The starting design was an 81-residue helical minibinder directed against a DUF4402 domain-containing protein from Microvirga. All structures and binding outcomes described here were model predictions, not measurements.

Target sequence: MGNRRKILTTALMAVLTGPAIAGPFDRTPRAVGIAVNGRLRLAGLDLQFELDRCEGRERIECRFSSARTSLVATGRAEPPRTGEITIASDLLATDAAGDVHDHVAEAMSALGATMEIFDAKLQPGRRSRLLADLPGTALRDGQSEGDGIAAHYSLAFDQGADGMLTITIVPKR

Starting binder: SMEFIKKLLKAMVSFLRGSIERQAEKGILSPEEKKELDELLSVMEKLVKDIIETGNTDGLPDAFYYQNQIYFGRGRAKARQ

In silico complex, binder last:
Amino acid sequence: MGNRRKILTTALMAVLTGPAIAGPFDRTPRAVGIAVNGRLRLAGLDLQFELDRCEGRERIECRFSSARTSLVATGRAEPPRTGEITIASDLLATDAAGDVHDHVAEAMSALGATMEIFDAKLQPGRRSRLLADLPGTALRDGQSEGDGIAAHYSLAFDQGADGMLTITIVPKR
Amino acid sequence: SMEFIKKLLKAMVSFLRGSIERQAEKGILSPEEKKELDELLSVMEKLVKDIIETGNTDGLPDAFYYQNQIYFGRGRAKARQ
Repeated sequence: MGNRRKILTTALMAVLTGPAIAGPFDRTPRAVGIAVNGRLRLAGLDLQFELDRCEGRERIECRFSSARTSLVATGRAEPPRTGEITIASDLLATDAAGDVHDHVAEAMSALGATMEIFDAKLQPGRRSRLLADLPGTALRDGQSEGDGIAAHYSLAFDQGADGMLTITIVPKR
Repeated sequence: SMEFIKKLLKAMVSFLRGSIERQAEKGILSPEEKKELDELLSVMEKLVKDIIETGNTDGLPDAFYYQNQIYFGRGRAKARQ
């Protein structure tokens, strides 16, 4: 057993005993907003989220916002993990943020970027179907749910006084 | 409510129509890209018209599918140029 074999054996044992391959949800809530912004830029979309704040110690909540959309990631720093991502838009907001279509389109752009990061094994055709089925079913029925490979998605259109579009993304398991 | 559904669907079609025409006017879309987007929008418009006229909401997922093909396809095509 030469030095190369000893090195390979030691590296194999380290892989088996330490954290394996870090998954897309094995990042802090703060890192979620950074990753989403990166994916949005690669897609050629002008949408970007600004960090408003991160709060908490054991359970950390980081809130990000754009003109029409909030993105909230919840998890922990040690070990780094995000357990929930919420994308929301106030569809009845009357400020200069645009009409209801702009709110829905912006939120769906954020969802698409999030899927590409956190559910990267989804084939493009399946991702396109989820991006259509979630809002289409929710608009019809008030809410919808769907599974990717790595994440579970919920979407709701609250057409009452609150007028909220809410999307929740959680790791499967 | 059906009123909200109709409002959103009309806003989607109006936005996409305006967006395609503005991009074509600015030379961002090739004639073939514009033709592809116009064909997708024509399909979406027929779906939206059917939903509005009949009140049958079974076509809502498909309406969003075509909206997304036009909206995200436009964004990616722009990024490549």

The binder sat on a mostly helical surface. In helix 1, F4, I5 and L8 gathered around target L139, while M12 and F15 met target H101. Helix 3 ran from L60, beside target R140, to F72, beside target S109. Along it, D62 formed a salt bridge with target R129, and N68 hydrogen-bonded to the backbone of target L131. Each step applied binder substitutions to the template, the best design up to that point.

## Step 1: I5Q, F15L and Y71F

Binder I5 had rested on target L139, F15 on target H101 and Y71 on target A105. With all three replaced, predicted affinity fell sharply. Each new residue kept its partner, and Q5 added a hydrogen bond to the target L139 backbone. Reduced hydrophobic burial in helix 1 was a possible cause, although no substitution was isolated.

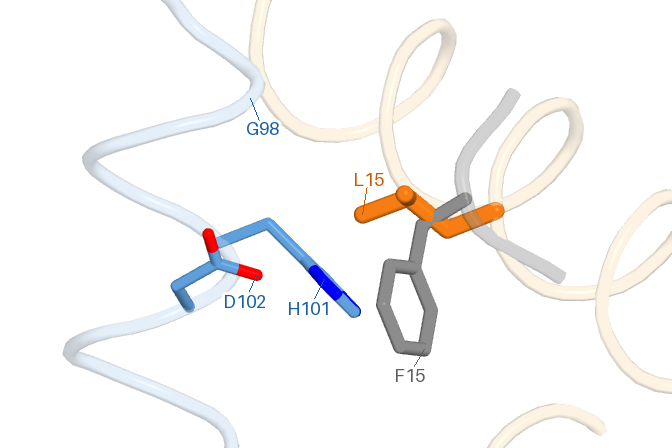
F15L near target H101 and D102, with the old side chain gray, the new one orange and target residues blue. Dashes in these pictures mark polar contacts in a single prediction; the description keeps to bonds found in a majority of the models.

## Step 2: D50N, Y71F and G73A

Y71 contacted target A105, whereas D50 (helix 2) and G73 (helix 3) had no steady partner. The variant came out ahead in the prediction and became the template. F71 also reached target L45 and H101. Elsewhere, binder Y65 gained target S128, F72 gained target L45, and K78 formed a salt bridge with target D46. Closer packing or a steadier helix with alanine might have helped, but the contributions could not be separated.

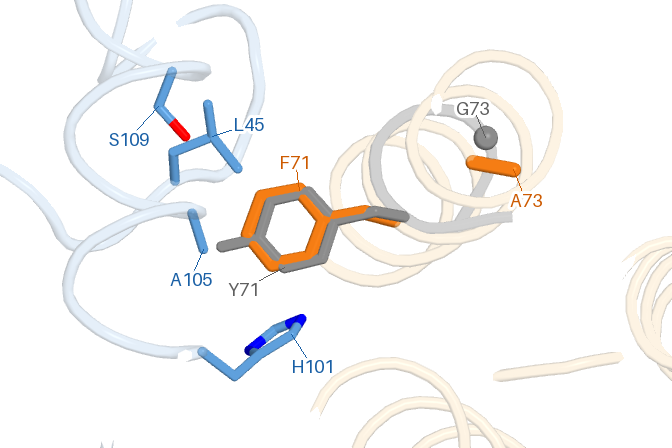
Y71F and G73A with target L45, H101, A105 and S109.

## Step 3: L60A, N68F and Q69S

In helix 3, L60 lay against target G136, L139 and R140, N68 bonded to the target L131 backbone, and Q69 grazed target S128. This combination ranked far worse, and no reliable binding pose emerged. Removing both a hydrophobic contact and a hydrogen bond plausibly unseated the helix.

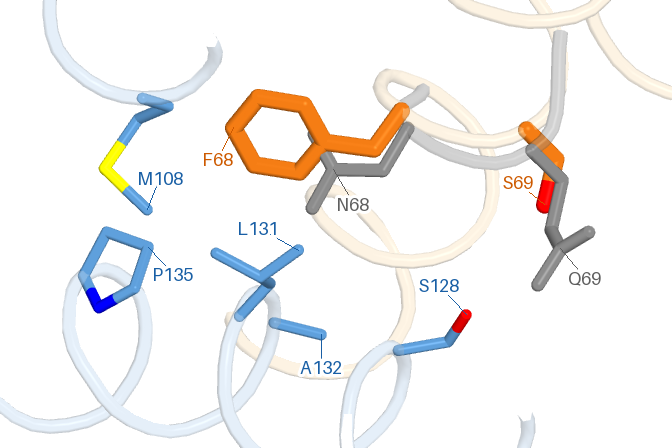
N68F and Q69S near target M108, S128, L131 and A132.

## Step 4: D62A

Binder D62 paired with target R129. Alanine made the modelled interaction weaker. It had no steady partner, and nearby Y65 also lost target R129, suggesting that the salt bridge helped position the arginine for packing.

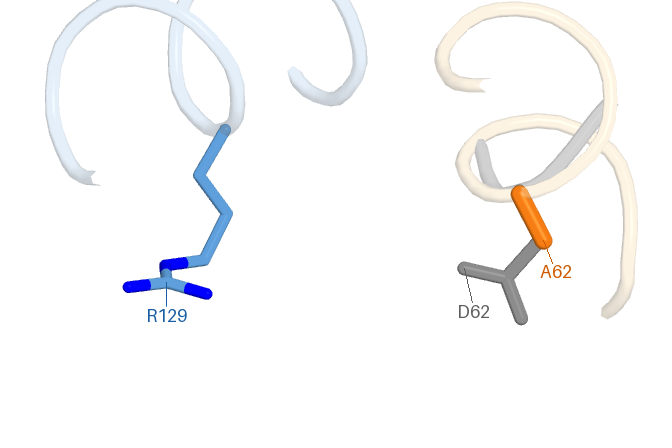
D62A beside target R129.

## Step 5: T57I, L60H and Y65L

Loop residue T57 touched target R140, L60 adjoined target L139, and Y65 covered target S128, R129 and A132. The variant fell far behind in the prediction. Its placement was too uncertain to assign contacts, though a more polar residue at 60 and the missing ring at 65 were both possible causes.

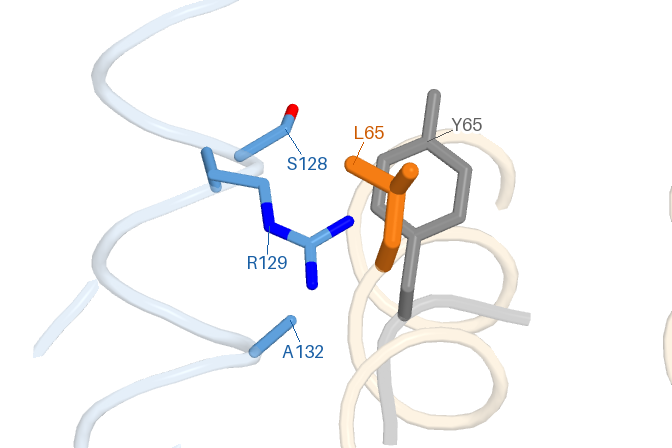
Y65L with target S128, R129 and A132.

## Step 6: L60Y, P61R and G75L

L60 sat on target G136, L139 and R140, and G75 skimmed target A43 to L45. P61 contacted target D133 and G136, with a backbone hydrogen bond to target R129. Predicted affinity dropped steeply, with no dependable pose. Each replacement was larger, so crowding may have kept helix 3 from lying close to the target.

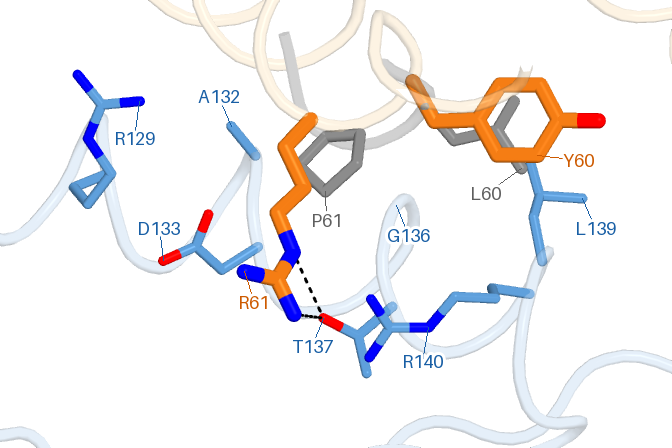
L60Y and P61R among target R129, D133, G136, L139 and R140.

## Step 7: N68L

Binder N68 hydrogen-bonded to the backbone of target L131. With leucine, the modelled interaction became much weaker. L68 packed against target L131 and A132, but binder F72 lost target L45 and S109. The amide probably set the position of the helix in a way that nonpolar contact could not, consistent with the N68F combination in step 3.

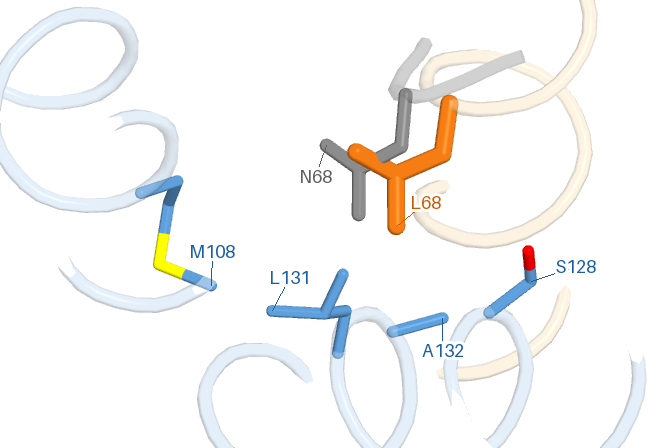
N68L near target M108, L131 and A132.

## Step 8: F15Y

In helix 1, F15 leaned on target H101. Adding a hydroxyl left predicted affinity essentially unchanged, and the template was retained. Y15 kept the contact, presumably because it kept the ring.

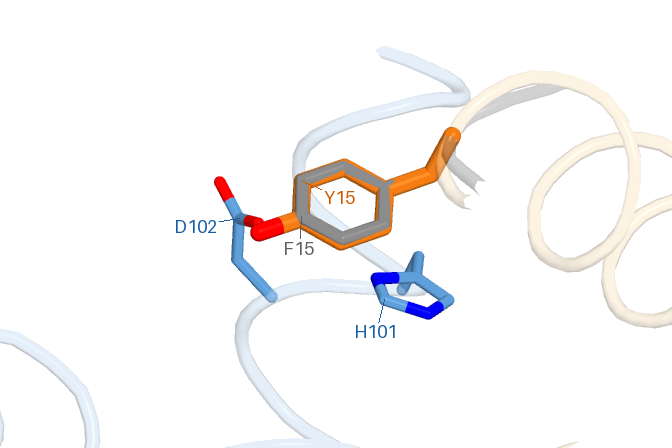
F15Y beside target H101 and D102.

## Step 9: L8A

Binder L8 occupied a hydrophobic patch formed by target V100, V104 and L139. The alanine variant ranked far worse. A8 only brushed target V100, and binder F4 lost target L91 and F157. The short side chain probably left a cavity and loosened the neighbouring packing.

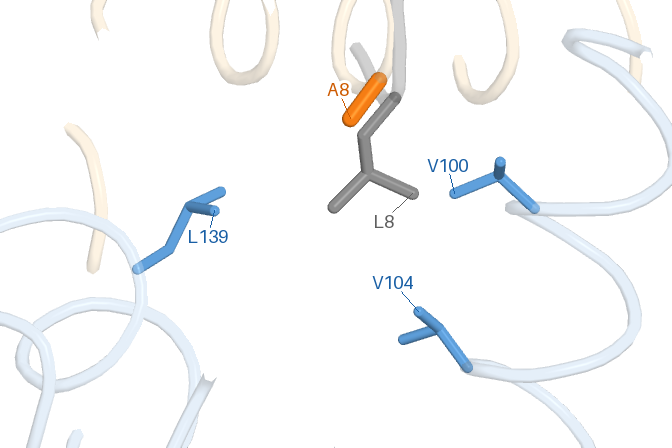
L8A with target V100, V104 and L139.

## Step 10: F64L, F72W and K78E

F64 spanned target A132, P135, G136 and L139, F72 touched target L45, S109 and L131, and K78 paired with target D46. Together the substitutions came out behind in the prediction. L64 kept only target A132 and P135, while W72 traded target L131 for A43 and G112. E78 lost the salt bridge, as expected for like charges. Binder F4, I5 and L60 also left target L139, suggesting a wider shift that could not be traced to one substitution.

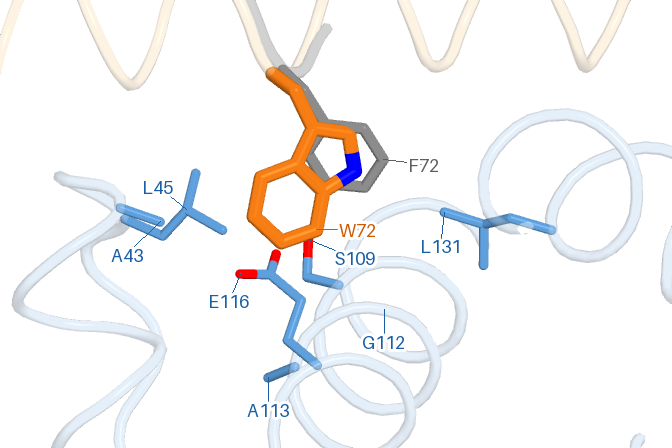
F72W among target A43, L45, S109, G112 and L131.

## Step 11: D58A

Loop residue D58 made only glancing contact with target R140. The alanine variant ranked about level with the template and was not adopted. A58 was equally peripheral, so the negative charge apparently contributed little.

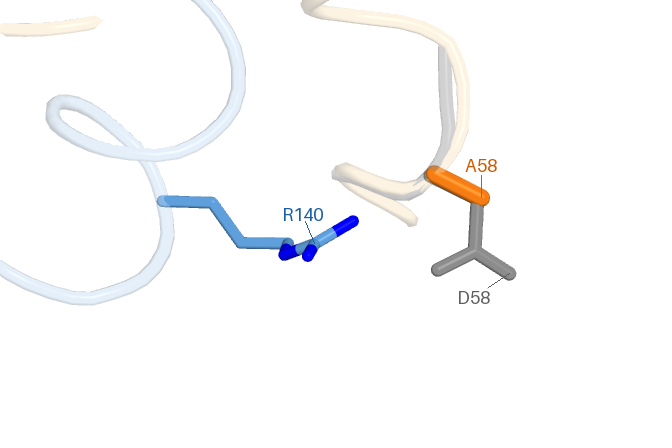
D58A near target R140.

## Step 12: F72M

Binder F72 nestled against target L45, S109 and L131. Methionine lowered predicted affinity greatly and held no steady contact. The site appeared to need the shape of a phenyl ring as well as hydrophobicity, since the bulkier tryptophan had also sat differently in step 10.

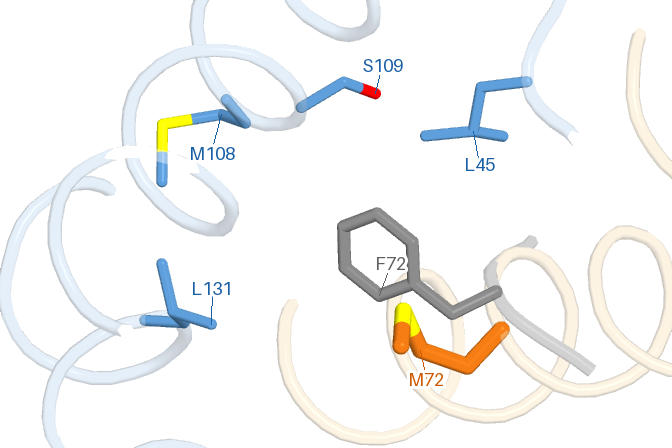
F72M with target L45, M108, S109 and L131.

## Step 13: D58E, L60E and R76Y

D58 and R76 lightly touched target R140 and A43, respectively, while L60 packed against target G136, L139 and R140. The variant ranked far worse and could not be docked with confidence. Despite the nearby arginine, a carboxylate at 60 may have suited this largely nonpolar spot poorly. Every L60 replacement had lacked a reliable pose, although each came with other substitutions.

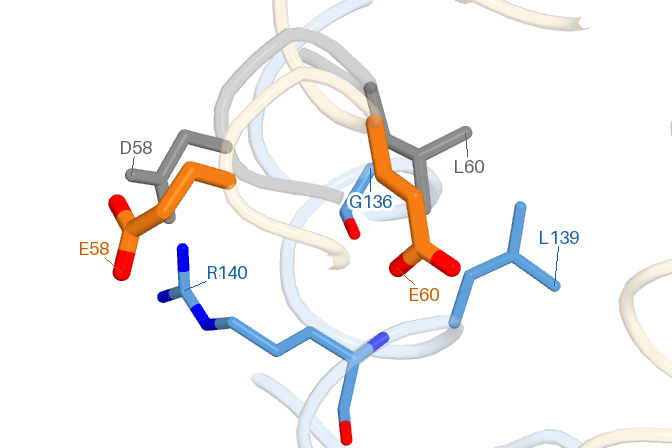
D58E and L60E near target G136, L139 and R140.

## Step 14: K10E, M12Q and F71Y

K10 had no steady partner, M12 touched target H101, and F71 contacted target L45, H101 and A105. The modelled interaction stayed about as strong, and the template stood. Q12 added a hydrogen bond to target H101, whereas Y71 kept only target A105. Gains and losses may have cancelled, or each may have been small.

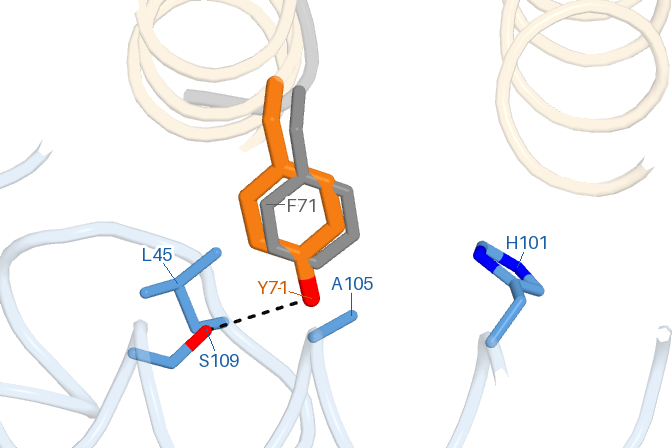
F71Y with target L45, H101, A105 and S109.

## Step 15: L8Y

L8 filled the patch at target V100, V104 and L139. Predicted affinity fell with tyrosine, though less than with alanine. Y8 kept these partners and added target H101, but binder F4 lost target L91 and F72 lost target S109. The larger ring may have displaced the binder, making leucine the best fit of the three.

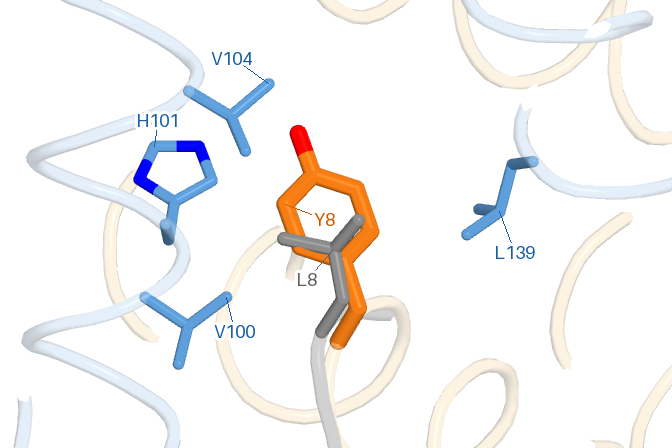
L8Y among target V100, H101, V104 and L139.

## Step 16: Y65A

Binder Y65 lay across target S128, R129 and A132. Truncation put the design far behind in the prediction. A65 scarcely reached the target, and binder F71 and F72 both lost target L45. The broad ring probably helped seat the rest of helix 3, a role that leucine may also have missed in step 5.

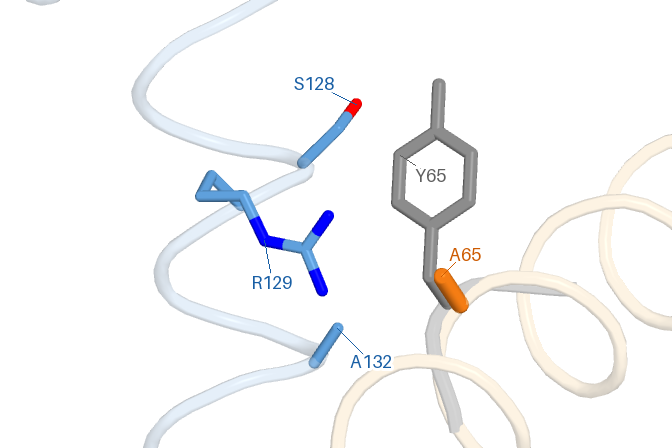
Y65A with target S128, R129 and A132.

## Step 17: Q67Y

In helix 3, Q67 only just reached target H101. With tyrosine, predicted affinity rose, and the variant became the template. Y67 both packed against the histidine and hydrogen-bonded to it. Its longer, rigid side chain probably bridged a gap that glutamine had left.

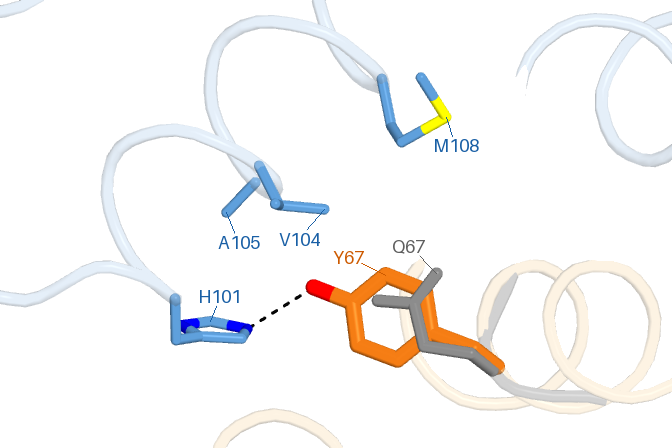
Q67Y near target H101, V104, A105 and M108.

## The final design

The best design carried D50N, Q67Y, Y71F and G73A. It had a confidently modelled interface and ranked far better than the start.

Final binder: SMEFIKKLLKAMVSFLRGSIERQAEKGILSPEEKKELDELLSVMEKLVKNIIETGNTDGLPDAFYYYNQIFFARGRAKARQ

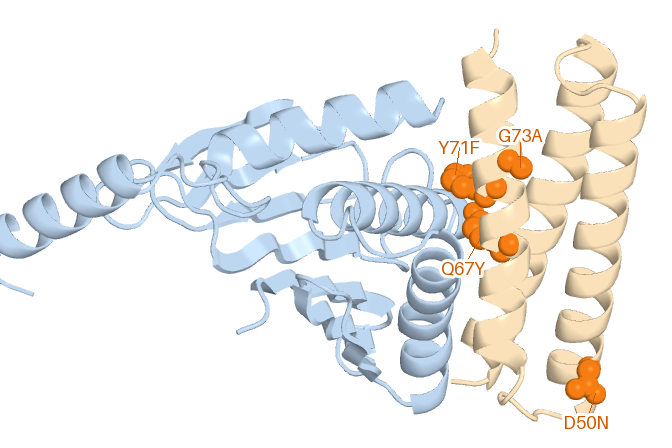
The final complex, with the target pale blue, the binder pale orange and side chains that differ from the start shown as orange spheres.

The predictions favored a hydrophobic cluster around target V100, V104 and L139, with a leucine-sized side chain at binder position 8. Binder F4, I5, L60 and F64 completed that cluster, although none was tested alone. Along helix 3, they favored an acid at 62 for target R129, a broad ring at 65, tyrosine at 67 for target H101, a hydrogen-bonding amide at 68 for the target L131 backbone, and phenylalanine at 72.

Position 15 accepted either phenylalanine or tyrosine, and 58 did not need its charge. Evidence for F71 and for the K78 salt bridge came only from combined substitutions. The models argued against shrinking 8 or 65, enlarging 8, removing the polar groups at 62 or 68, placing a flexible chain at 72 and, less certainly, replacing L60.